# Side-chain changes in a nanobody designed against a Caulobacter MmcQ/YjbR protein

Target, a MmcQ/YjbR family DNA-binding protein from Caulobacter: MTPEAFRKLVLSFPRAREREVLGTREYRVRDRAFATWGWPQDGWITVKVPASEQEAFIRRYAACQSIPGRPGVMRLYLADVEENDIRPVVDAAWKLAVALD

Starting nanobody: EVQLVESGGGLVQPGGSLRLSCAASGSTITDYTMAWYRQAPGKGRELVAGIGVLGSTKYADSVKGRFTISRDNAKNTLYLQMNSLRPEDTAVYYCAFRYLSLGSRPSRVYWGQGTLVTVSS

This is the structural model for those sequences.
Amino acid sequence: MTPEAFRKLVLSFPRAREREVLGTREYRVRDRAFATWGWPQDGWITVKVPASEQEAFIRRYAACQSIPGRPGVMRLYLADVEENDIRPVVDAAWKLAVALD
Amino acid sequence: EVQLVESGGGLVQPGGSLRLSCAASGSTITDYTMAWYRQAPGKGRELVAGIGVLGSTKYADSVKGRFTISRDNAKNTLYLQMNSLRPEDTAVYYCAFRYLSLGSRPSRVYWGQGTLVTVSS
Repeated sequence: MTPEAFRKLVLSFPRAREREVLGTREYRVRDRAFATWGWPQDGWITVKVPASEQEAFIRRYAACQSIPGRPGVMRLYLADVEENDIRPVVDAAWKLAVALD
Repeated sequence: EVQLVESGGGLVQPGGSLRLSCAASGSTITDYTMAWYRQAPGKGRELVAGIGVLGSTKYADSVKGRFTISRDNAKNTLYLQMNSLRPEDTAVYYCAFRYLSLGSRPSRVYWGQGTLVTVSS
């Protein structure tokens, strides 16, 4: 999917806001960032889900990759994913940010 | 407690070159998005060049082809090679590091104190 489609998807979640940080986009609820675009580099996104749910996402979606030392954090190359595949991941990330709030 | 120290600024004639360095202490730089910003007198701070965690680079249009951002993870240091310098490149140059912080705390950006570059005949 495109970076603009991803942006629209993430901002469709209640209270989600976008911030530019050093040429990347950060998506947060209040002070809790739950998704990014442009990390670890352009074309990539990251999401933070509950660590207990991470393995199920990786098993279901080949595009989900773990990041060593960062439980619950996954990265995806955005061009390799479709909206219907990424929406459950973004929903889980948003729910975690709201719950920790 | 990441501390950033810029160096390599100075006075140079138009067409000259300088290499800026930003030495980091208190953390390794492998997990950071890093950038150089500059601020000319009476102007806002602007992005000059950025480098992602996996090494992708970005440049302001005004510096493309003249400036090169790089890093040395073993030396924990960010660099900016500046060639074909022009008077409009005169500014205080700052390095900035951002650690990705998802779900635990707000993202934080660490700034250096700056190094002055003056391009004048």

The site combined target strands, including Ala33, Phe34 and Val73, with loops bearing Leu22, Trp39 to Asp42, and Arg70. The nanobody's CDR2 lay against the Trp39 loop, while its CDR3 reached Leu22, Arg70 and the strands. All structures and outcomes here were predicted, and none was tested experimentally.

Numbering runs sequentially along each chain. Every change was made in the nanobody and compared with the parent, the best design at that point.

## Round 1

Gly55, which grazed target Gln41, was changed to Arg, and Leu102, which packed against target Ala33, Phe34, Thr46, Val47, Lys48 and Val73, to Pro. The pair was computed to be strongly unfavorable, with no reliable pose. Proline may have spoiled the fit against the strands, but the two effects could not be separated.

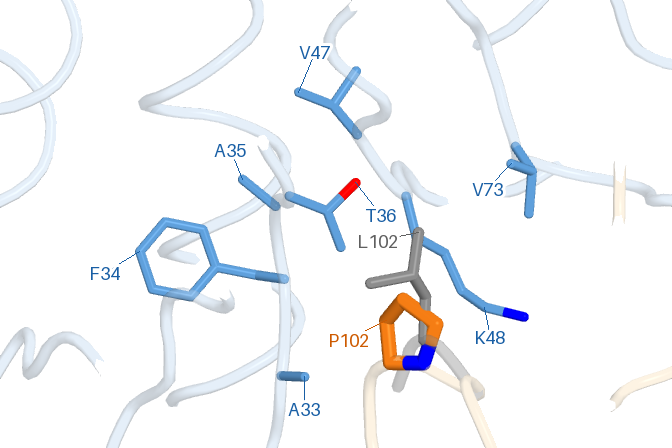
Leu102 to Pro near target Ala33, Phe34 and Val73, with the old side chain gray, the new one orange and target residues blue. Each close-up shows one of several predicted models, with close polar atoms joined by dashes; the discussion ignores those that don't recur across predictions.

## Round 2

Ser107, hydrogen-bonded to target Glu26, was changed to Lys. This was computed to be highly unfavorable, and no dependable pose emerged. Lysine complements glutamate in charge, but was perhaps too long to replace a close hydroxyl contact.

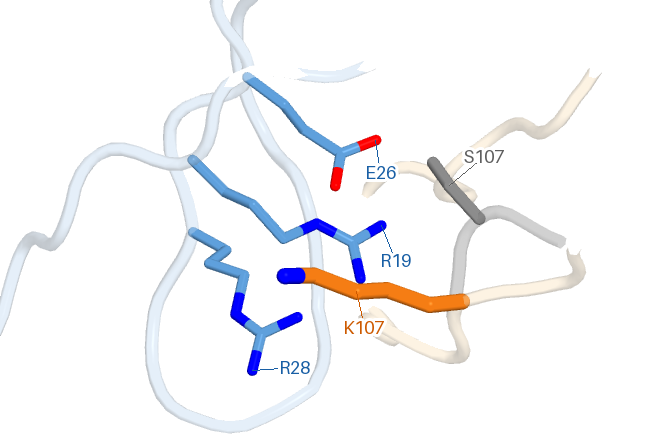
Ser107 to Lys, overlaid on the parent's pose, with target Arg19, Glu26 and Arg28.

## Round 3

Arg98 lay against target Val21 and Leu22 and formed a salt bridge with Glu26. Changing it to Ile was computed to be unfavorable and left the pose uncertain. A branched, nonpolar side chain may have fitted poorly beside the acid.

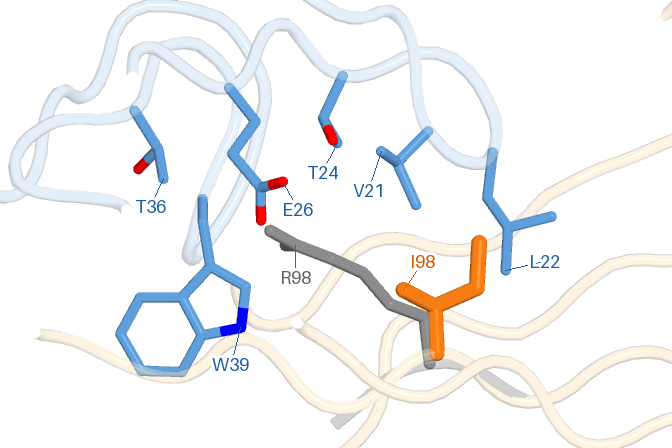
Arg98 to Ile, overlaid on the parent's pose, with target Val21, Leu22 and Glu26.

## Round 4

Phe97, in marginal contact with target Leu22, was changed to Leu. The computed effect was unfavorable, and the nanobody could not be placed confidently. So slight a contact did not explain this; the ring may have supported the base of CDR3.

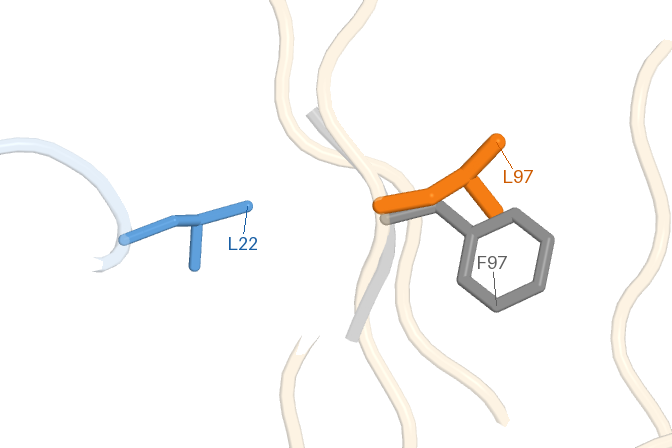
Phe97 to Leu beside target Leu22.

## Round 5

Pro106 rested on target Asp31 and was changed to Lys. The result was computed to be strongly unfavorable, without a trustworthy pose. Proline's restraint on the loop possibly mattered more than any charge pairing.

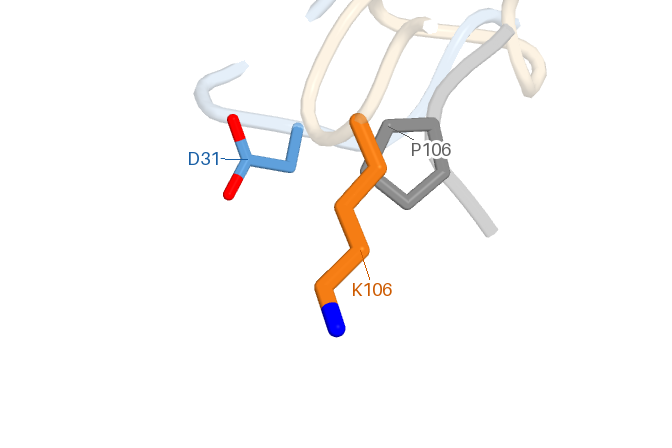
Pro106 to Lys, overlaid on the parent's pose, with target Asp31.

## Round 6

Leu54 to Phe altered a residue that packed against target Pro40 and Gln41 and shared a backbone hydrogen bond with Pro40. It was computed to be unfavorable. The pose was unresolved, though a rigid ring might have crowded this loop.

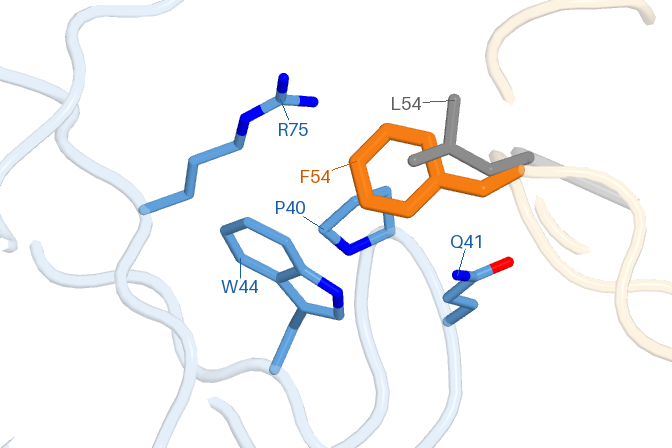
Leu54 to Phe, overlaid on the parent's pose, with target Pro40, Gln41 and Trp44.

## Round 7

Gly52, just touching target Pro40, was changed to Ala, and Tyr99, lying against target Arg70, to Arg. Together they were computed to be neutral and were not retained. Ala52 met target Gln41, while Arg99 placed a positive charge near Arg70. Either both mattered little or their effects cancelled.

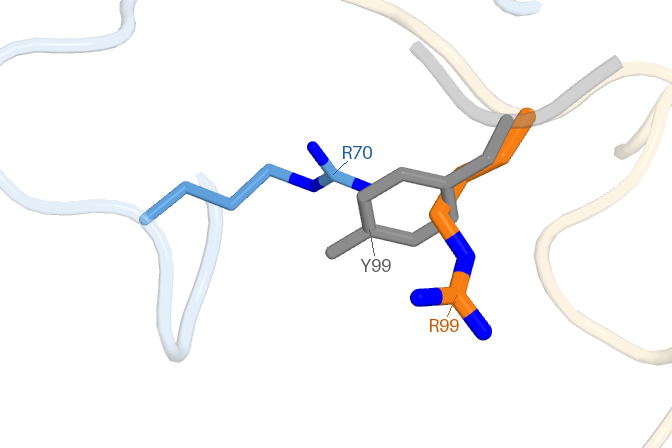
Tyr99 to Arg beside target Arg70.

## Round 8

Leu102, seated on the target strands, was changed to Ile, and Pro106, on target Asp31, to Leu. The combination was computed to be unfavorable and gave no clear pose. Both positions stayed nonpolar, so shape or loop rigidity was a likelier cause than polarity.

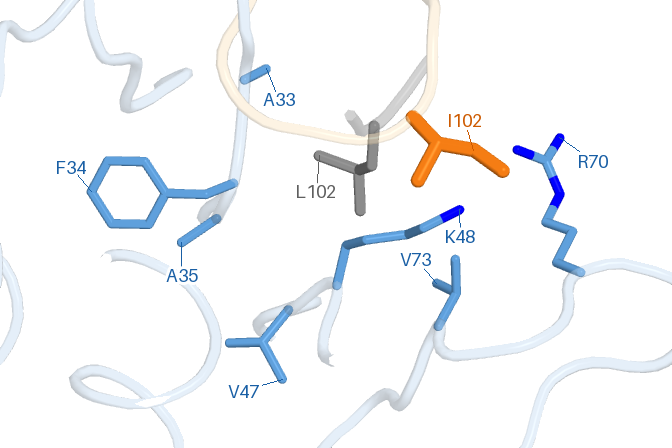
Leu102 to Ile, overlaid on the parent's pose, with target Phe34, Val47 and Val73.

## Round 9

Gly52 was changed to Lys and Ser104 to Arg; they had only brushed target Pro40 and Arg32, respectively. The pair was computed to be favorable and became the parent. Lys52 formed a salt bridge with target Asp42, packed against Gln41 and hydrogen-bonded to the backbone of Gly23 and Gly38, while the nanobody's Lys58 lost its bond to Gly23. Arg104 lay against target Arg32 despite their like charges. The lysine's network offered a plausible explanation, although this round did not isolate it.

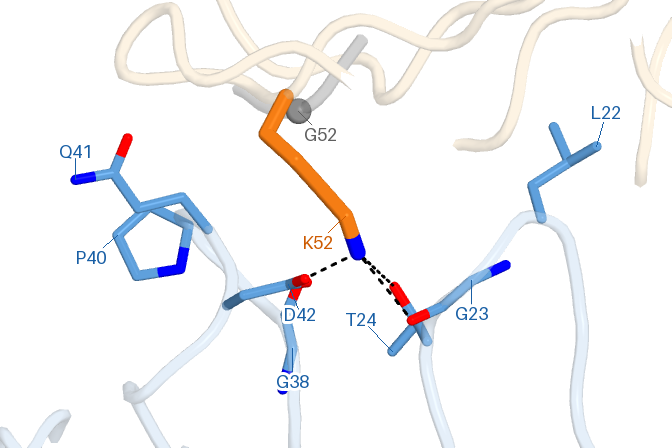
Gly52 to Lys among target Gly23, Gly38, Gln41 and Asp42.

## Round 10

Leu100 packed against target Trp39 and Arg70 and made a backbone hydrogen bond to the latter. Its change to Trp was computed to be markedly unfavorable. No reliable pose remained, suggesting that the indole was too large for this space.

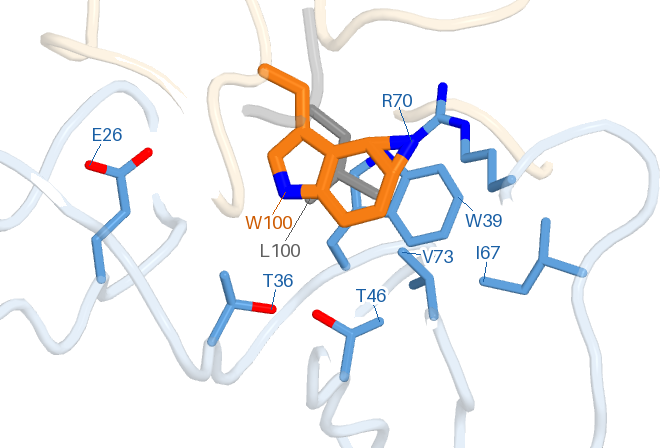
Leu100 to Trp near target Thr36, Trp39, Thr46 and Arg70.

## Round 11

Arg98, now touching target Val21, Leu22 and Thr24 and salt-bridged to Glu26, was changed to Ser. This was computed to be favorable and was carried forward. Ser98 touched only Leu22, so the salt bridge was dispensable in this parent. Given the earlier isoleucine result, a compact polar residue may have suited the position better than a long or branched one.

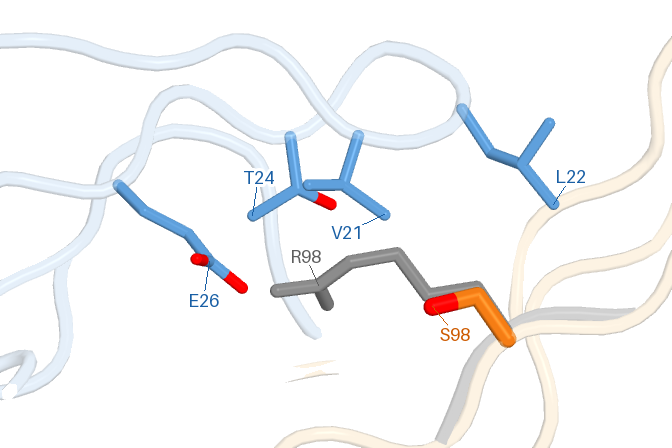
Arg98 to Ser near target Val21, Leu22, Thr24 and Glu26.

## Round 12

Val53, which packed against target Trp39 and Pro40 and shared a backbone hydrogen bond with Pro40, was changed to Phe. The outcome was computed to be unfavorable. Phe53 kept all these contacts, so they did not account for the decline; added bulk may have strained the fit.

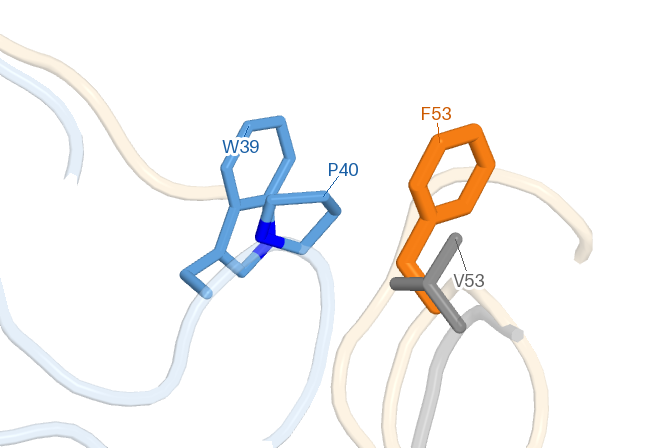
Val53 to Phe beside target Trp39 and Pro40.

## Round 13

Lys52, linking target Gly23, Gly38 and Asp42, was changed to Arg, and Val53, on target Trp39 and Pro40, to Ile. These changes were computed to be strongly unfavorable. Arg52 kept the salt bridge but bonded to the backbone of Leu22 in place of Gly38, and Ile53 no longer packed against Pro40. Two larger neighbors may have shifted CDR2, though neither could be blamed alone.

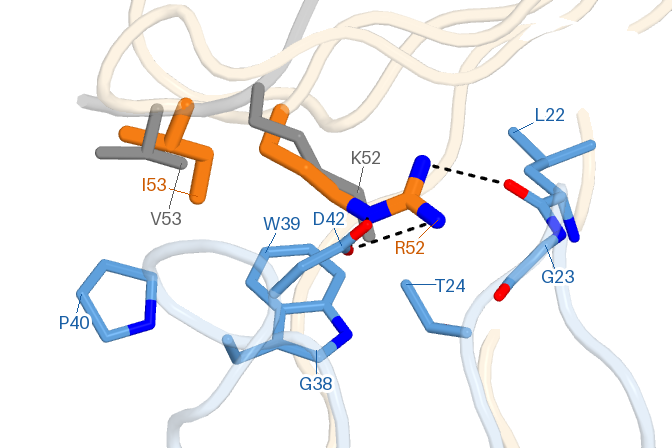
Lys52 to Arg and Val53 to Ile, with target Leu22, Gly23, Gly38, Pro40 and Asp42.

## Round 14

Tyr99, which now both packed against and hydrogen-bonded to target Arg70, was changed to Arg on its own. The change was computed to be favorable and entered the parent. Arg99 sat near the like charge of Arg70, and the nanobody's Ser56 gained a backbone hydrogen bond to target Gln41. The local contacts did not explain the gain, which had not appeared alongside Ala52 in round 7.

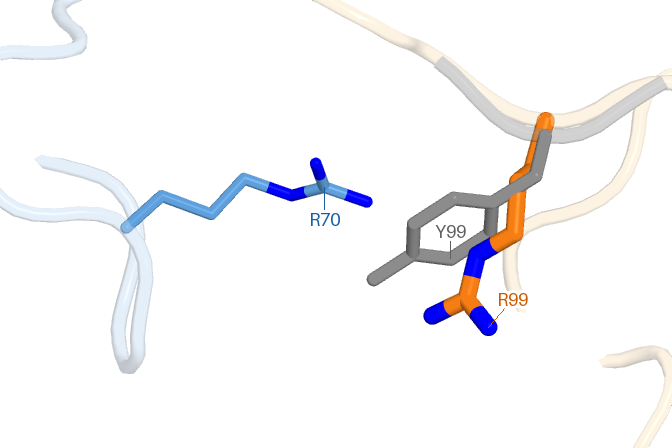
Tyr99 to Arg next to target Arg70.

## Round 15

Lys52 to Leu replaced the side chain bonded to target Gly23, Gly38 and Asp42. It was computed to be unfavorable. Leu52 packed against Gln41 and Asp42 but could make none of those bonds, and the nanobody's Asp31 lost its salt bridge with target Arg70. Although Lys58 regained its bond to target Gly23, the site appeared to prefer an amine at position 52.

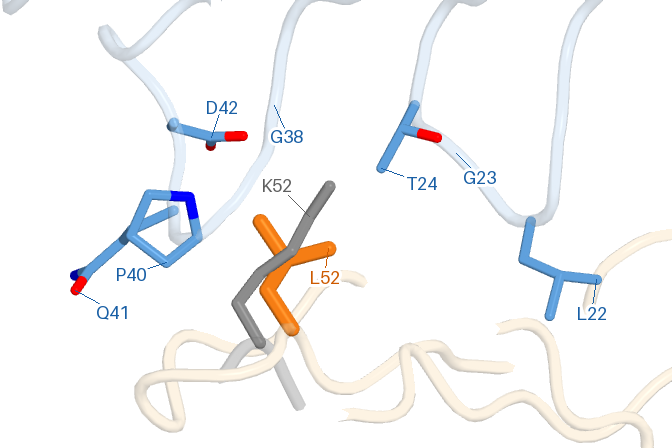
Lys52 to Leu among target Gly23, Gly38, Gln41 and Asp42.

## Round 16

Arg99, close to target Arg70, was changed to Gly. The computed effect was negligible, and the parent was kept. Gly99 made no persistent target contact. The benefit in round 14 may therefore have come from removing tyrosine rather than adding arginine.

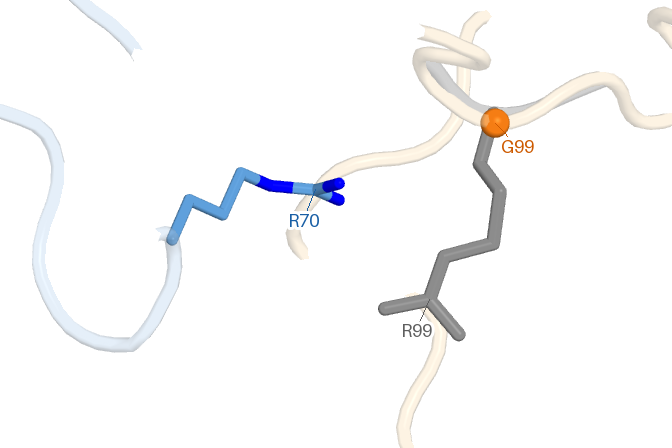
Arg99 to Gly near target Arg70.

## Round 17

Val53, still packed against target Trp39 and Pro40 and backbone-bonded to Pro40, was changed to Pro. This was computed to be neutral and was not adopted. Pro53 preserved the packing but, lacking an amide hydrogen, lost the bond. Neighboring Leu54 gained a backbone bond to target Pro40, which may have compensated.

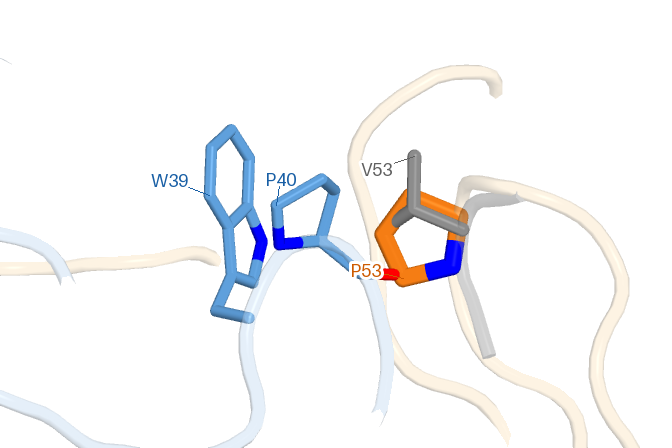
Val53 to Pro beside target Trp39 and Pro40.

## Round 18

Ser98, touching only target Leu22, was changed to His. The variant was computed to be comparable to the parent, which stayed in place. His98 added packing against target Val21 and a hydrogen bond to Glu26. A mid-sized polar residue thus seemed tolerated, though its extra contacts brought no clear gain.

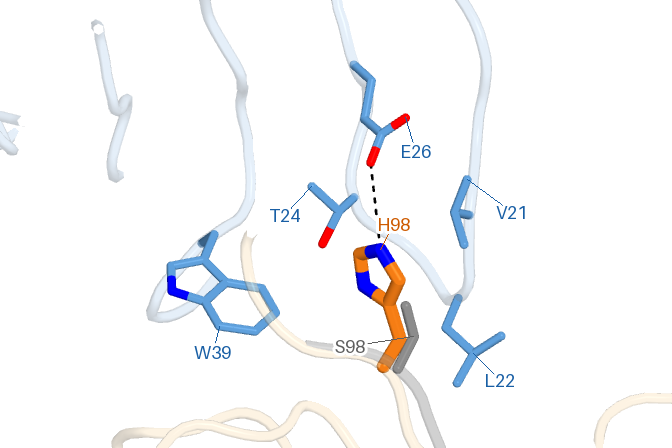
Ser98 to His near target Val21, Leu22 and Glu26.

## Round 19

Val53, on target Trp39 and Pro40, was changed to Leu. The substitution was computed to be unfavorable. Leu53 retained the packing and backbone bond, but the salt bridge from nanobody Asp31 to target Arg70 disappeared. As with phenylalanine, a larger side chain may have disturbed the nanobody's seating.

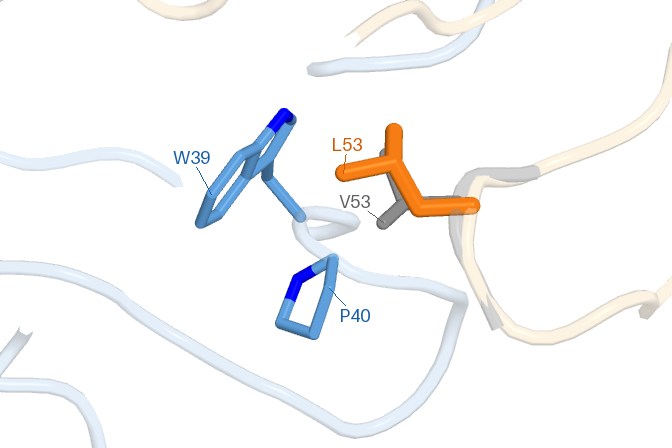
Val53 to Leu beside target Trp39 and Pro40.

## Final design

The best design, from round 14, carried Gly52 to Lys, Arg98 to Ser, Tyr99 to Arg and Ser104 to Arg. It was computed to be far more favorable than the start, with moderate confidence in the predicted interface.

Final nanobody: EVQLVESGGGLVQPGGSLRLSCAASGSTITDYTMAWYRQAPGKGRELVAGIKVLGSTKYADSVKGRFTISRDNAKNTLYLQMNSLRPEDTAVYYCAFSRLSLGRRPSRVYWGQGTLVTVSS

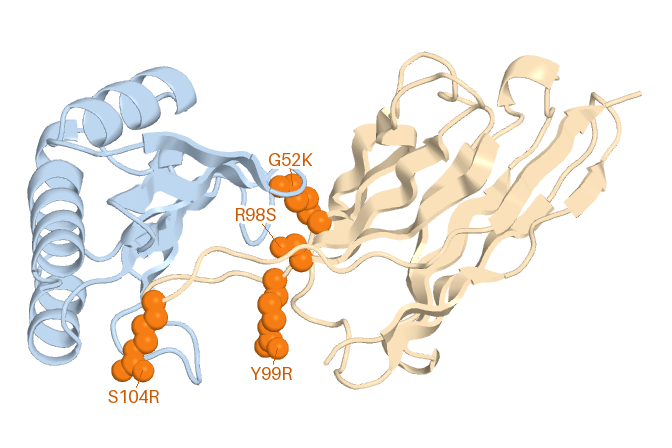
The final complex, with the target pale blue, the nanobody pale orange and side chains differing from the start as orange spheres.

## What the predictions favored

In CDR2, the predictions favored lysine at position 52, bridging target Asp42 and the backbone of Gly23 and Gly38. Against target Trp39 and Pro40, they favored a compact nonpolar residue at 53, valine or proline, and leucine over phenylalanine at 54.

In CDR3, the modelled interface rested on Leu100 against target Trp39 and Arg70, Leu102 on the strands, and Ser107 bonded to target Glu26. Position 98, beside target Leu22, did best with serine or histidine. At 99, arginine and glycine served about equally, and the value of Arg104 was never isolated.

The predictions argued against bulkier residues at 53, 54 and 100, leucine at 52, isoleucine at 98, and replacing Phe97 or Pro106. Lysine at 106 or 107 fared badly despite nearby target acids, suggesting that an added charge helped only where the side chain also fitted.